# Changing a nanobody's interface with a BrnT family toxin

The target is a BrnT family toxin from Alphaproteobacteria.

Target sequence: MKIKGIYWDDGNISHCQKHGVSIAEIEYVLHRVEFRIPDPFPNEPRYRTAGETAEGRYVFIVYMEYTKDDEMYLRPISTRYMHRKEIKKYEQFKKTMDKSTN

Starting nanobody, numbered sequentially along the chain: QVQLQESGGGLVQAGGSLRLSCAASGNSISDYGMGWYRQAPGKEREFVASIYDEDFTDYADSVKGRFTISRDNAKNTVYLQMNSLKPEDTAVYYCAVDDIFFPGRPSAVEYWGQGTQVTVSS

Backbone model:
């Protein structure tokens, strides 16, 4: 999937940083998305993903795909750092995804 | 480790309202996605509502417009406001810590509460 960028507006810019994750961290992870899981409520194109920042911190992101002028953007909705138990699940899930392509 | 205790269940007539509370202890719920599930007699436990943060909530189709999930992180508490109750809403209601990747799936729930009975009479 090819994206133009990360979309920020008044509705999401402060909300996504509410739990301490910076814009720079969110953008770093969203430009390197390795997987996306559709939200179980499919009335909107919402996805869940996670990744490591450049500093090795683990971030969880809920985002939407947003089309403007035929360009695809990712619009973050909610973000936070993952706690240790969630990180273990994430690492296990990544290993399963690698094997599921077989 | 998170411990969850529900309260606020009871008997109510159809069309009435109840507010369920879920008090958490052990860890702050601000770090978790939280949900409500229910189990009617003879049925499997099913998703009712989830809250990831105050502006990011999801609902089962059968309760949309009637139920509202909310959280108060300062009180470490999750709420379910249930309006326009129907006999079909009769169930044991469970508070839960949802899985961050697969919310709304009972098999993926990290922690369950003890449950509170809601009975809606005609």
């Amino acid at each position: 999937m090819k994206i133009k960028g990360i979309y920020w507006d008044d509705g999401n810019i402060s909300h996504c940083q509410k739990h301490g994750v910076s814009i720079a961290e969110i953008e770093y992870v969203l430009h390197r998305v390795e997987f996306r899981i559709p939200d179980p409520f499919p009335n909107e194109p919402r996805y869940r993903t996670a990744g490591e920042t450049a500093e090795g911190r683990y971030v969880f992101i809920v985002y939407m795909e947003y089309t403007k002028d035929d360009e695809m953007y990712l619009r973050p909705i909610s973000t936070r750092y993952m706690h240790r138990k969630e990180i273990k699940k994430y690492e296990q899930f990544k290993k399963t995804m690698d094997k599921s392509t077989n | 480790q998170v411990q969850l205790q529900e309260s606020g269940g009871g008997l109510v007539q159809a069309g009435g309202s109840l507010r369920l509370s879920c008090a958490a202890s052990g860890n702050s719920i601000s770090d978790y996605g939280m949900g409500w599930y229910r189990q009617a007699p003879g049925k499997e436990r099913e998703f009712v509502a989830s809250i990831y943060d105050e502006d990011f909530t999801d609902y089962a189709d059968s309760v949309k417009g009637r139920f509202t999930i909310s959280r108060d992180n300062a009180k470490n508490t999750v709420y379910l406001q249930m309006n326009s109750l129907k006999p079909e809403d009769t169930a044991v209601y469970y508070c839960a810590v949802d899985d961050i990747f697969f919310p709304g799936r009972p098999s993926a729930v990290e922690y369950w509460g003890q449950g509170t009975q809601v009975t809606v009479s005609s």

All structures and outcomes here are computed predictions, so real binding may differ.

## D58Y and I100V

The binder's Asp58, in CDR2, forms a salt bridge with the target's Arg46, touches Phe41 and sits near the like-charged Asp39. In CDR3, Ile100 rests against the target's Phe60 and Glu86, its backbone hydrogen-bonded to Arg48.

What this pair does, basically, is reduce predicted binding, so the starting design remains the incumbent. Tyr58 hydrogen-bonds to Asp39 but gives up the salt bridge, while Val100 keeps the same partners. The lost charge pair may be the cost, though neither change is tested alone.

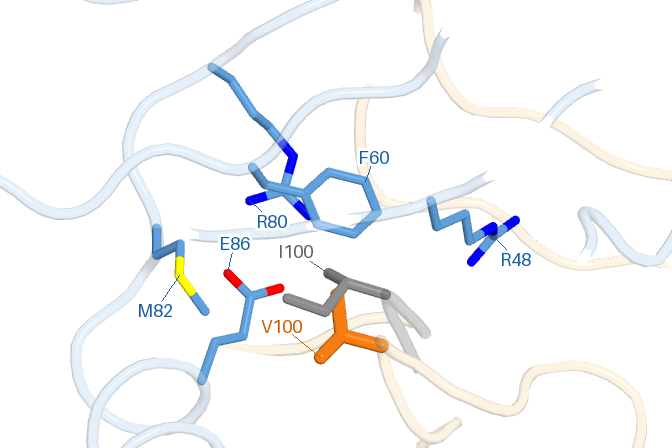
I100V beside target Arg48, Phe60 and Glu86, with the old side chain gray, the new one orange and target residues blue. Each close-up shows one of several predicted models, with close polar atoms joined by dashes; the text goes by what most predictions agree on, which may be fewer bonds.

## F102R and P103S

In CDR3, Phe102 touches the target's Ile37, and Pro103 lies against its Pro40 and Arg48.

The predicted direction for binding is sharply downward. Neither new residue can be placed reliably. Plausibly, the pair removes nonpolar contact and loosens a loop that proline holds in shape.

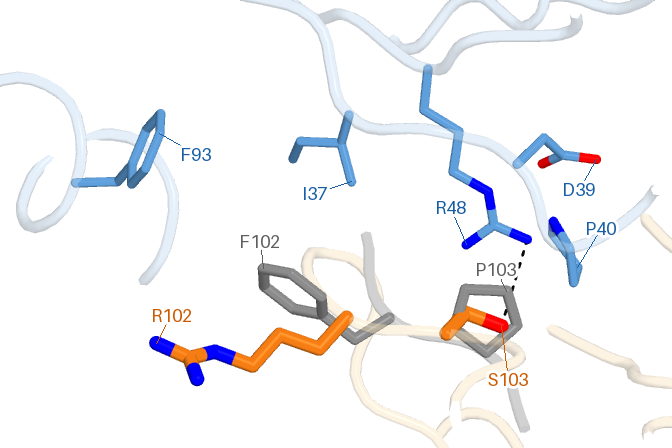
F102R and P103S near target Ile37, Pro40 and Arg48.

## D99S and F101M

CDR3's Asp99 pairs with the target's Lys89, while Phe101 sits in a hydrophobic patch of target Phe35, Ile37, Ala50, Phe60 and Tyr90.

These changes seem unfavorable to modelled binding. The variant's pose is uncertain, but losing the charge pair, the aromatic ring or both could be responsible.

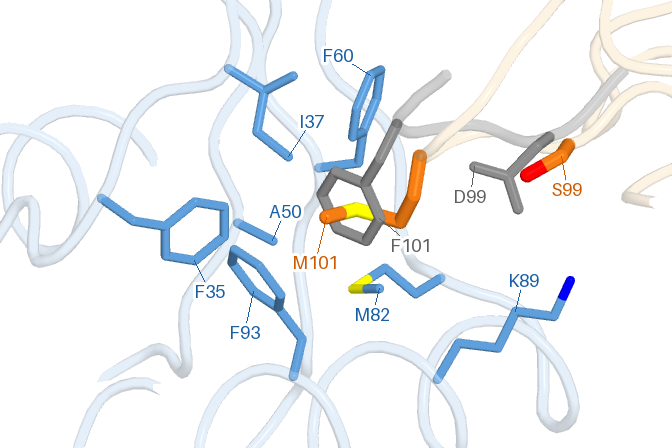
D99S and F101M with target Phe35, Ile37, Phe60 and Lys89.

## F101S and F102I

Both CDR3 phenylalanines change here: Phe101 in the hydrophobic patch, and Phe102 beside the target's Ile37.

What happens to predicted binding is that it falls steeply. No dependable pose emerges, although a small, polar serine would presumably cover that patch poorly.

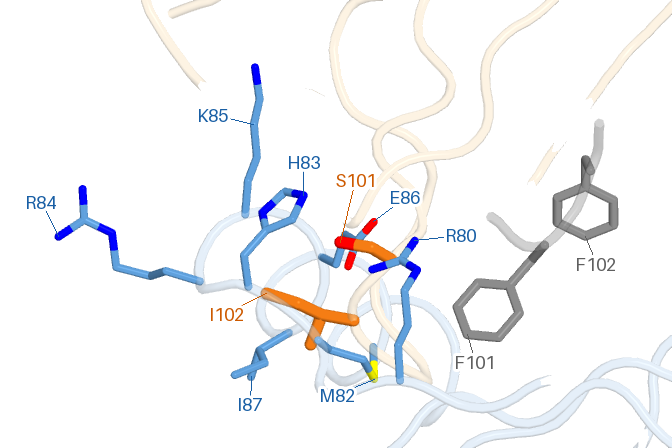
F101S and F102I laid onto the earlier design's pose, with target Arg80, Met82, His83 and Glu86.

## Y32L and D53V

Tyr32, in CDR1, leans on the target's His83. Asp53, in CDR2, hydrogen-bonds to target His15 and Ser78.

This variant is expected to lose affinity. Its contacts are unresolved, but valine's side chain cannot make hydrogen bonds, which may contribute.

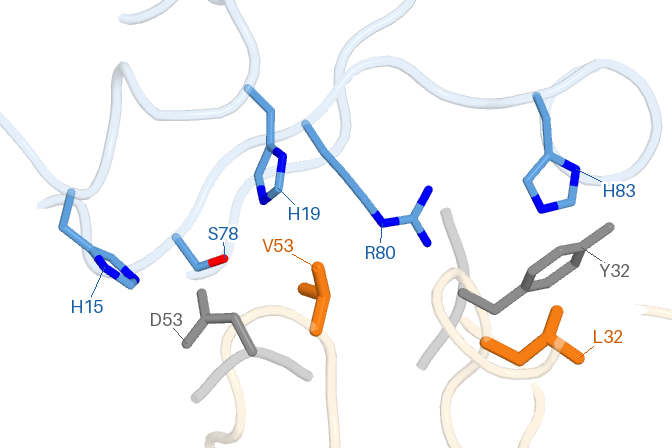
Y32L and D53V with target His15, Ser78 and His83.

## F56I

CDR2's Phe56 lies against the target's Arg46 and Val62.

The predicted call is enhanced binding, and this variant becomes the incumbent. Ile56 keeps both partners and also reaches target Ile77. Nearby, the binder's Asp53 gains a salt bridge to Lys18 and a hydrogen bond to His19, while its Tyr52 stops packing against Arg80. The branched side chain probably fits better than the flat ring, letting the loop settle.

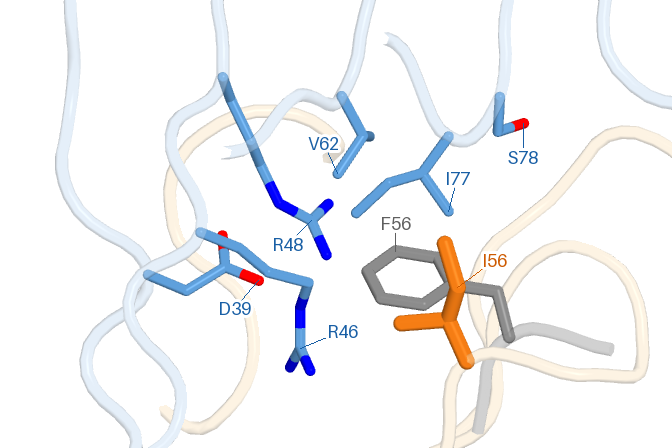
F56I among target Arg46, Val62 and Ile77.

## Y52W and D58E

CDR2's Tyr52 touches target Phe60 and Val62 and hydrogen-bonds to Arg80. The binder's Asp58 still meets Arg46 and Phe41.

In essence, the pair lowers predicted binding. Glu58 preserves the salt bridge, while Trp52 packs against Phe60 and Arg80 and hydrogen-bonds to Ser78 instead. The binder's Ile56 loses touch with Arg46 and Val62, suggesting that the larger residues disturb the loop.

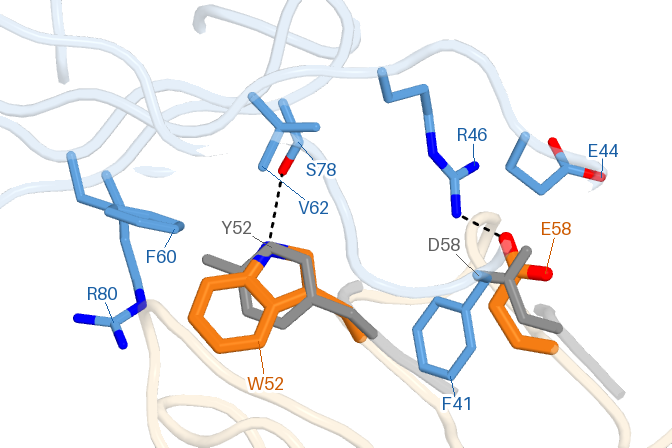
Y52W and D58E with target Arg46, Phe60, Ser78 and Arg80.

## F101M and P103Y

In the incumbent, Phe101's patch also includes target Met82, and Pro103 touches target Pro40, Phe41 and Arg48.

In summary, computed binding heads far downward. Met101 reaches target Phe93 but loses Ala50, Phe60 and Met82. Tyr103 keeps proline's partners and adds a hydrogen bond to Asp39. A less well filled patch, a floppier loop or both could outweigh that bond.

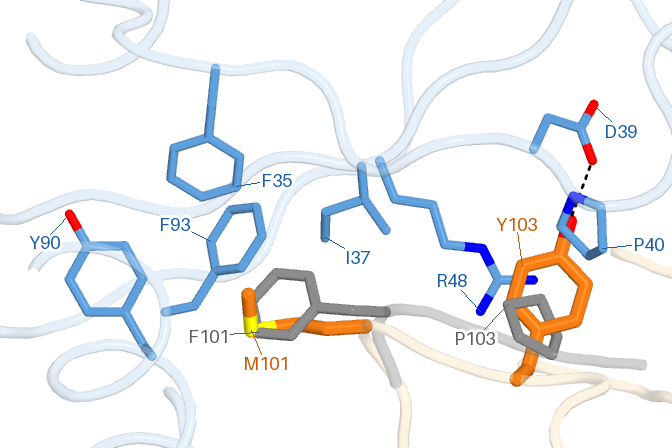
F101M and P103Y with target Phe35, Ile37, Asp39 and Phe93.

## Y32F and P103L

The binder's Tyr32 rests on target His83, and its Pro103 on Pro40, Phe41 and Arg48.

Placed in the incumbent, this pair appears strongly unfavorable to predicted binding. Phe32 still touches His83, though the binder's Asp31 loses its hydrogen bond there, and Leu103 no longer meets Arg48. Losing proline's shape is a reasonable suspect, but its effect is not isolated.

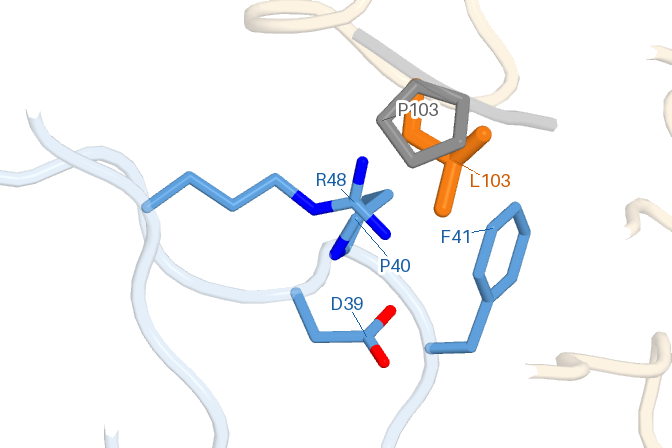
P103L beside target Pro40, Phe41 and Arg48.

## S50G and F102Y

Ser50, in CDR2, only grazes target Phe41, while CDR3's Phe102 sits against Ile37.

With these changes, modelled binding drops a long way. Gly50 has no stable partner, and Tyr102 leaves Ile37 to brush target Phe93. The binder also loses hydrogen bonds to His83 and Arg80, despite new packing against Lys89. The added hydroxyl may suit a nonpolar spot badly, or glycine may loosen CDR2.

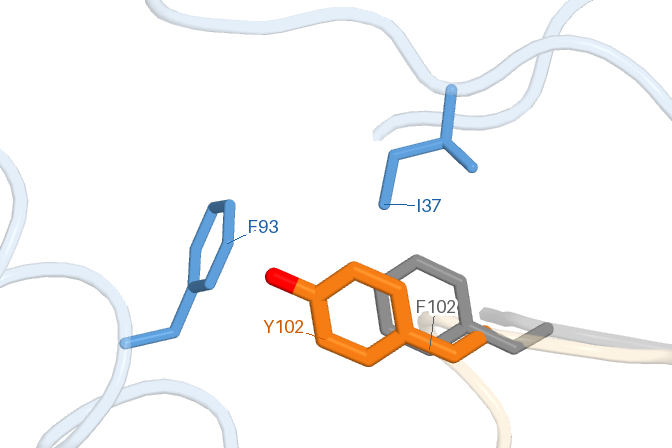
F102Y with target Ile37 and Phe93.

## D53E and D55W

CDR2's Asp53 hydrogen-bonds to target His15, His19 and Ser78 and pairs with Lys18. In the same loop, Asp55 hardly reaches His15.

This variant is predicted to gain affinity, and both changes join F56I in the incumbent. Glu53 keeps the bonds to His19 and Ser78 but drops those to His15 and Lys18. Trp55 lies against those last two residues and hydrogen-bonds to His15 and the backbone of Ile77. Its broad ring probably turns an underused position into useful contact surface.

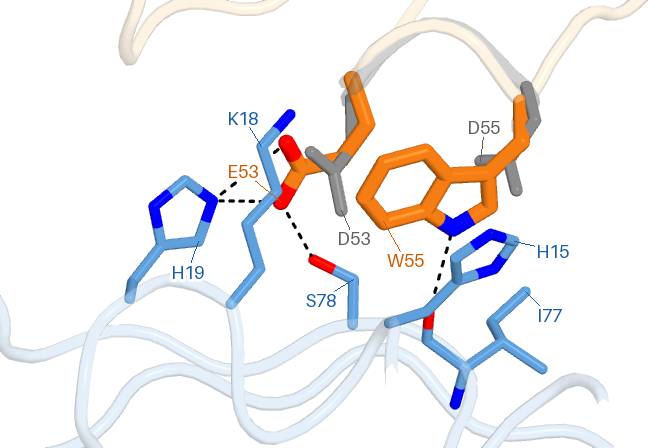
D53E and D55W with target His15, Lys18, His19, Ile77 and Ser78.

## Y32R and Y52L

The binder's Tyr32 now just skims target Glu86. Its Tyr52 touches Phe60 and Val62 and hydrogen-bonds to Arg80.

The prediction this time is stronger binding, and both changes are carried forward. Arg32 rests against His83, and the binder's Glu53 gains a salt bridge to Lys18. Yet Leu52 makes only glancing contacts, and Ile56 loses target Val62, so the contacts do not clearly explain the gain.

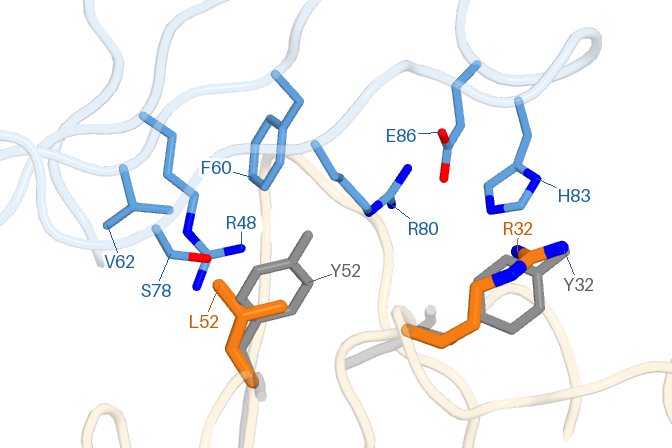
Y32R and Y52L with target Phe60, Val62, Arg80 and His83.

## D31S and S50F

CDR1's Asp31 packs against target Arg80, bonds to it through the backbone and hydrogen-bonds to His83. The binder's Ser50 is in faint contact with Phe41.

What the pair does is cut predicted binding severely. Ser31 keeps both hydrogen bonds but loses the packing, Phe50 finds no consistent partner, and the binder's Trp55 slips off Lys18. New contacts with target Val62 and Lys85 apparently cannot compensate. Removing a negative charge near Arg80 or crowding position 50 could be to blame.

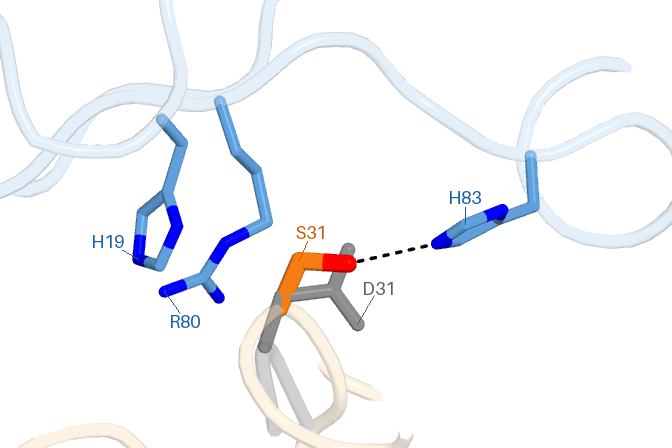
D31S near target His19, Arg80 and His83.

## D99Q and P103W

CDR3's Asp99 forms its salt bridge with target Lys89, and Pro103 nestles against Pro40, Phe41 and Arg48.

The direction of expected binding is steeply down. There is no trustworthy pose to inspect, but glutamine lacks the charge, and tryptophan may distort the loop.

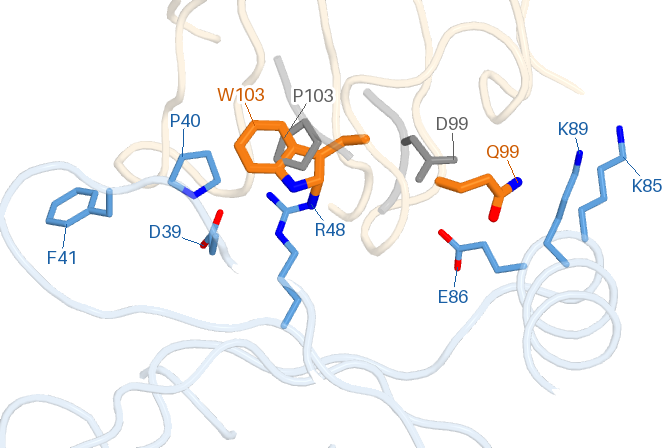
D99Q and P103W with target Pro40, Phe41, Arg48 and Lys89.

## W55S

The binder's Trp55 covers target His15 and Lys18 and hydrogen-bonds to the backbone of Ile77.

Serine here seems unfavorable to predicted binding. Ser55 makes no lasting contact, and the binder's Glu53 and Pro103 lose packing against Ser78 and Phe41, respectively. This lone change supports the idea that tryptophan contributes by reaching a surface that short side chains largely miss.

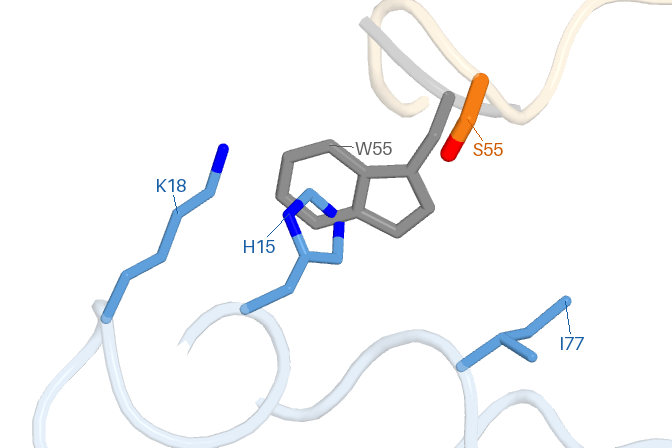
W55S beside target His15, Lys18 and Ile77.

## I56P

CDR2's Ile56 touches the target's Arg46 and Ile77.

With proline, computed binding goes down sharply. Pro56 retains only Arg46, and its neighbor Trp55 loses both Lys18 and the bond to Ile77. Proline's constrained backbone probably reshapes the loop.

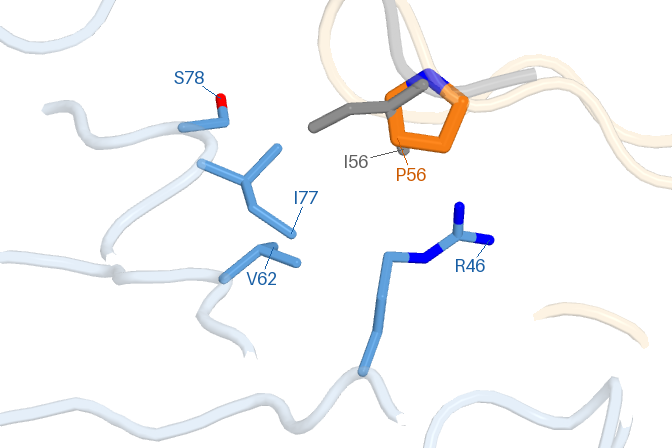
I56P among target Arg46, Val62 and Ile77.

## The resulting design

The best design carries Y32R, Y52L, D53E, D55W and F56I. It is predicted to bind far better than the start, with a confidently modelled interface.

Final sequence: QVQLQESGGGLVQAGGSLRLSCAASGNSISDRGMGWYRQAPGKEREFVASILEEWITDYADSVKGRFTISRDNAKNTVYLQMNSLKPEDTAVYYCAVDDIFFPGRPSAVEYWGQGTQVTVSS

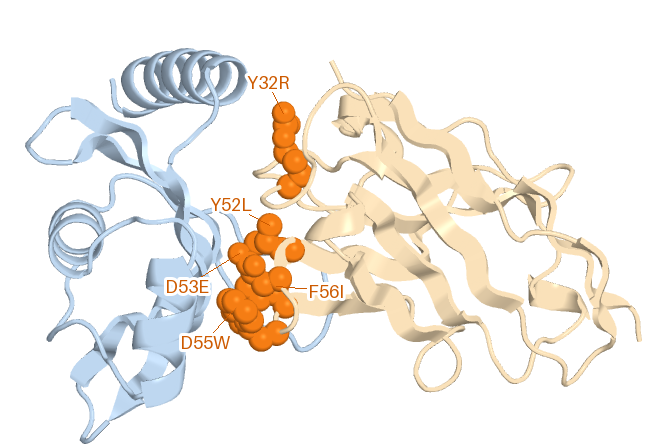
The final complex, with the target pale blue, the binder pale orange and side chains that differ from the start as orange spheres.

## What this target wants

In CDR2, the predictions favor a large aromatic at 55 against target His15 and Lys18, and a branched hydrophobic residue at 56 against Arg46 and Ile77. Single changes support both preferences.

The rest is inferred from paired changes. The predictions favor keeping CDR3's Phe101, Phe102 and Pro103 on the target surface around Phe35, Ile37, Pro40 and Phe60. They also favor acidic binder residues facing basic target ones: 31 near Arg80, 53 near Lys18, 58 near Arg46 and 99 near Lys89. Arginine at 32 and leucine at 52 do well together.

They argue against serine at 55, proline at 56, and combinations that remove those acids, replace the binder's Ser50 or disturb its nonpolar stretch from 101 to 103.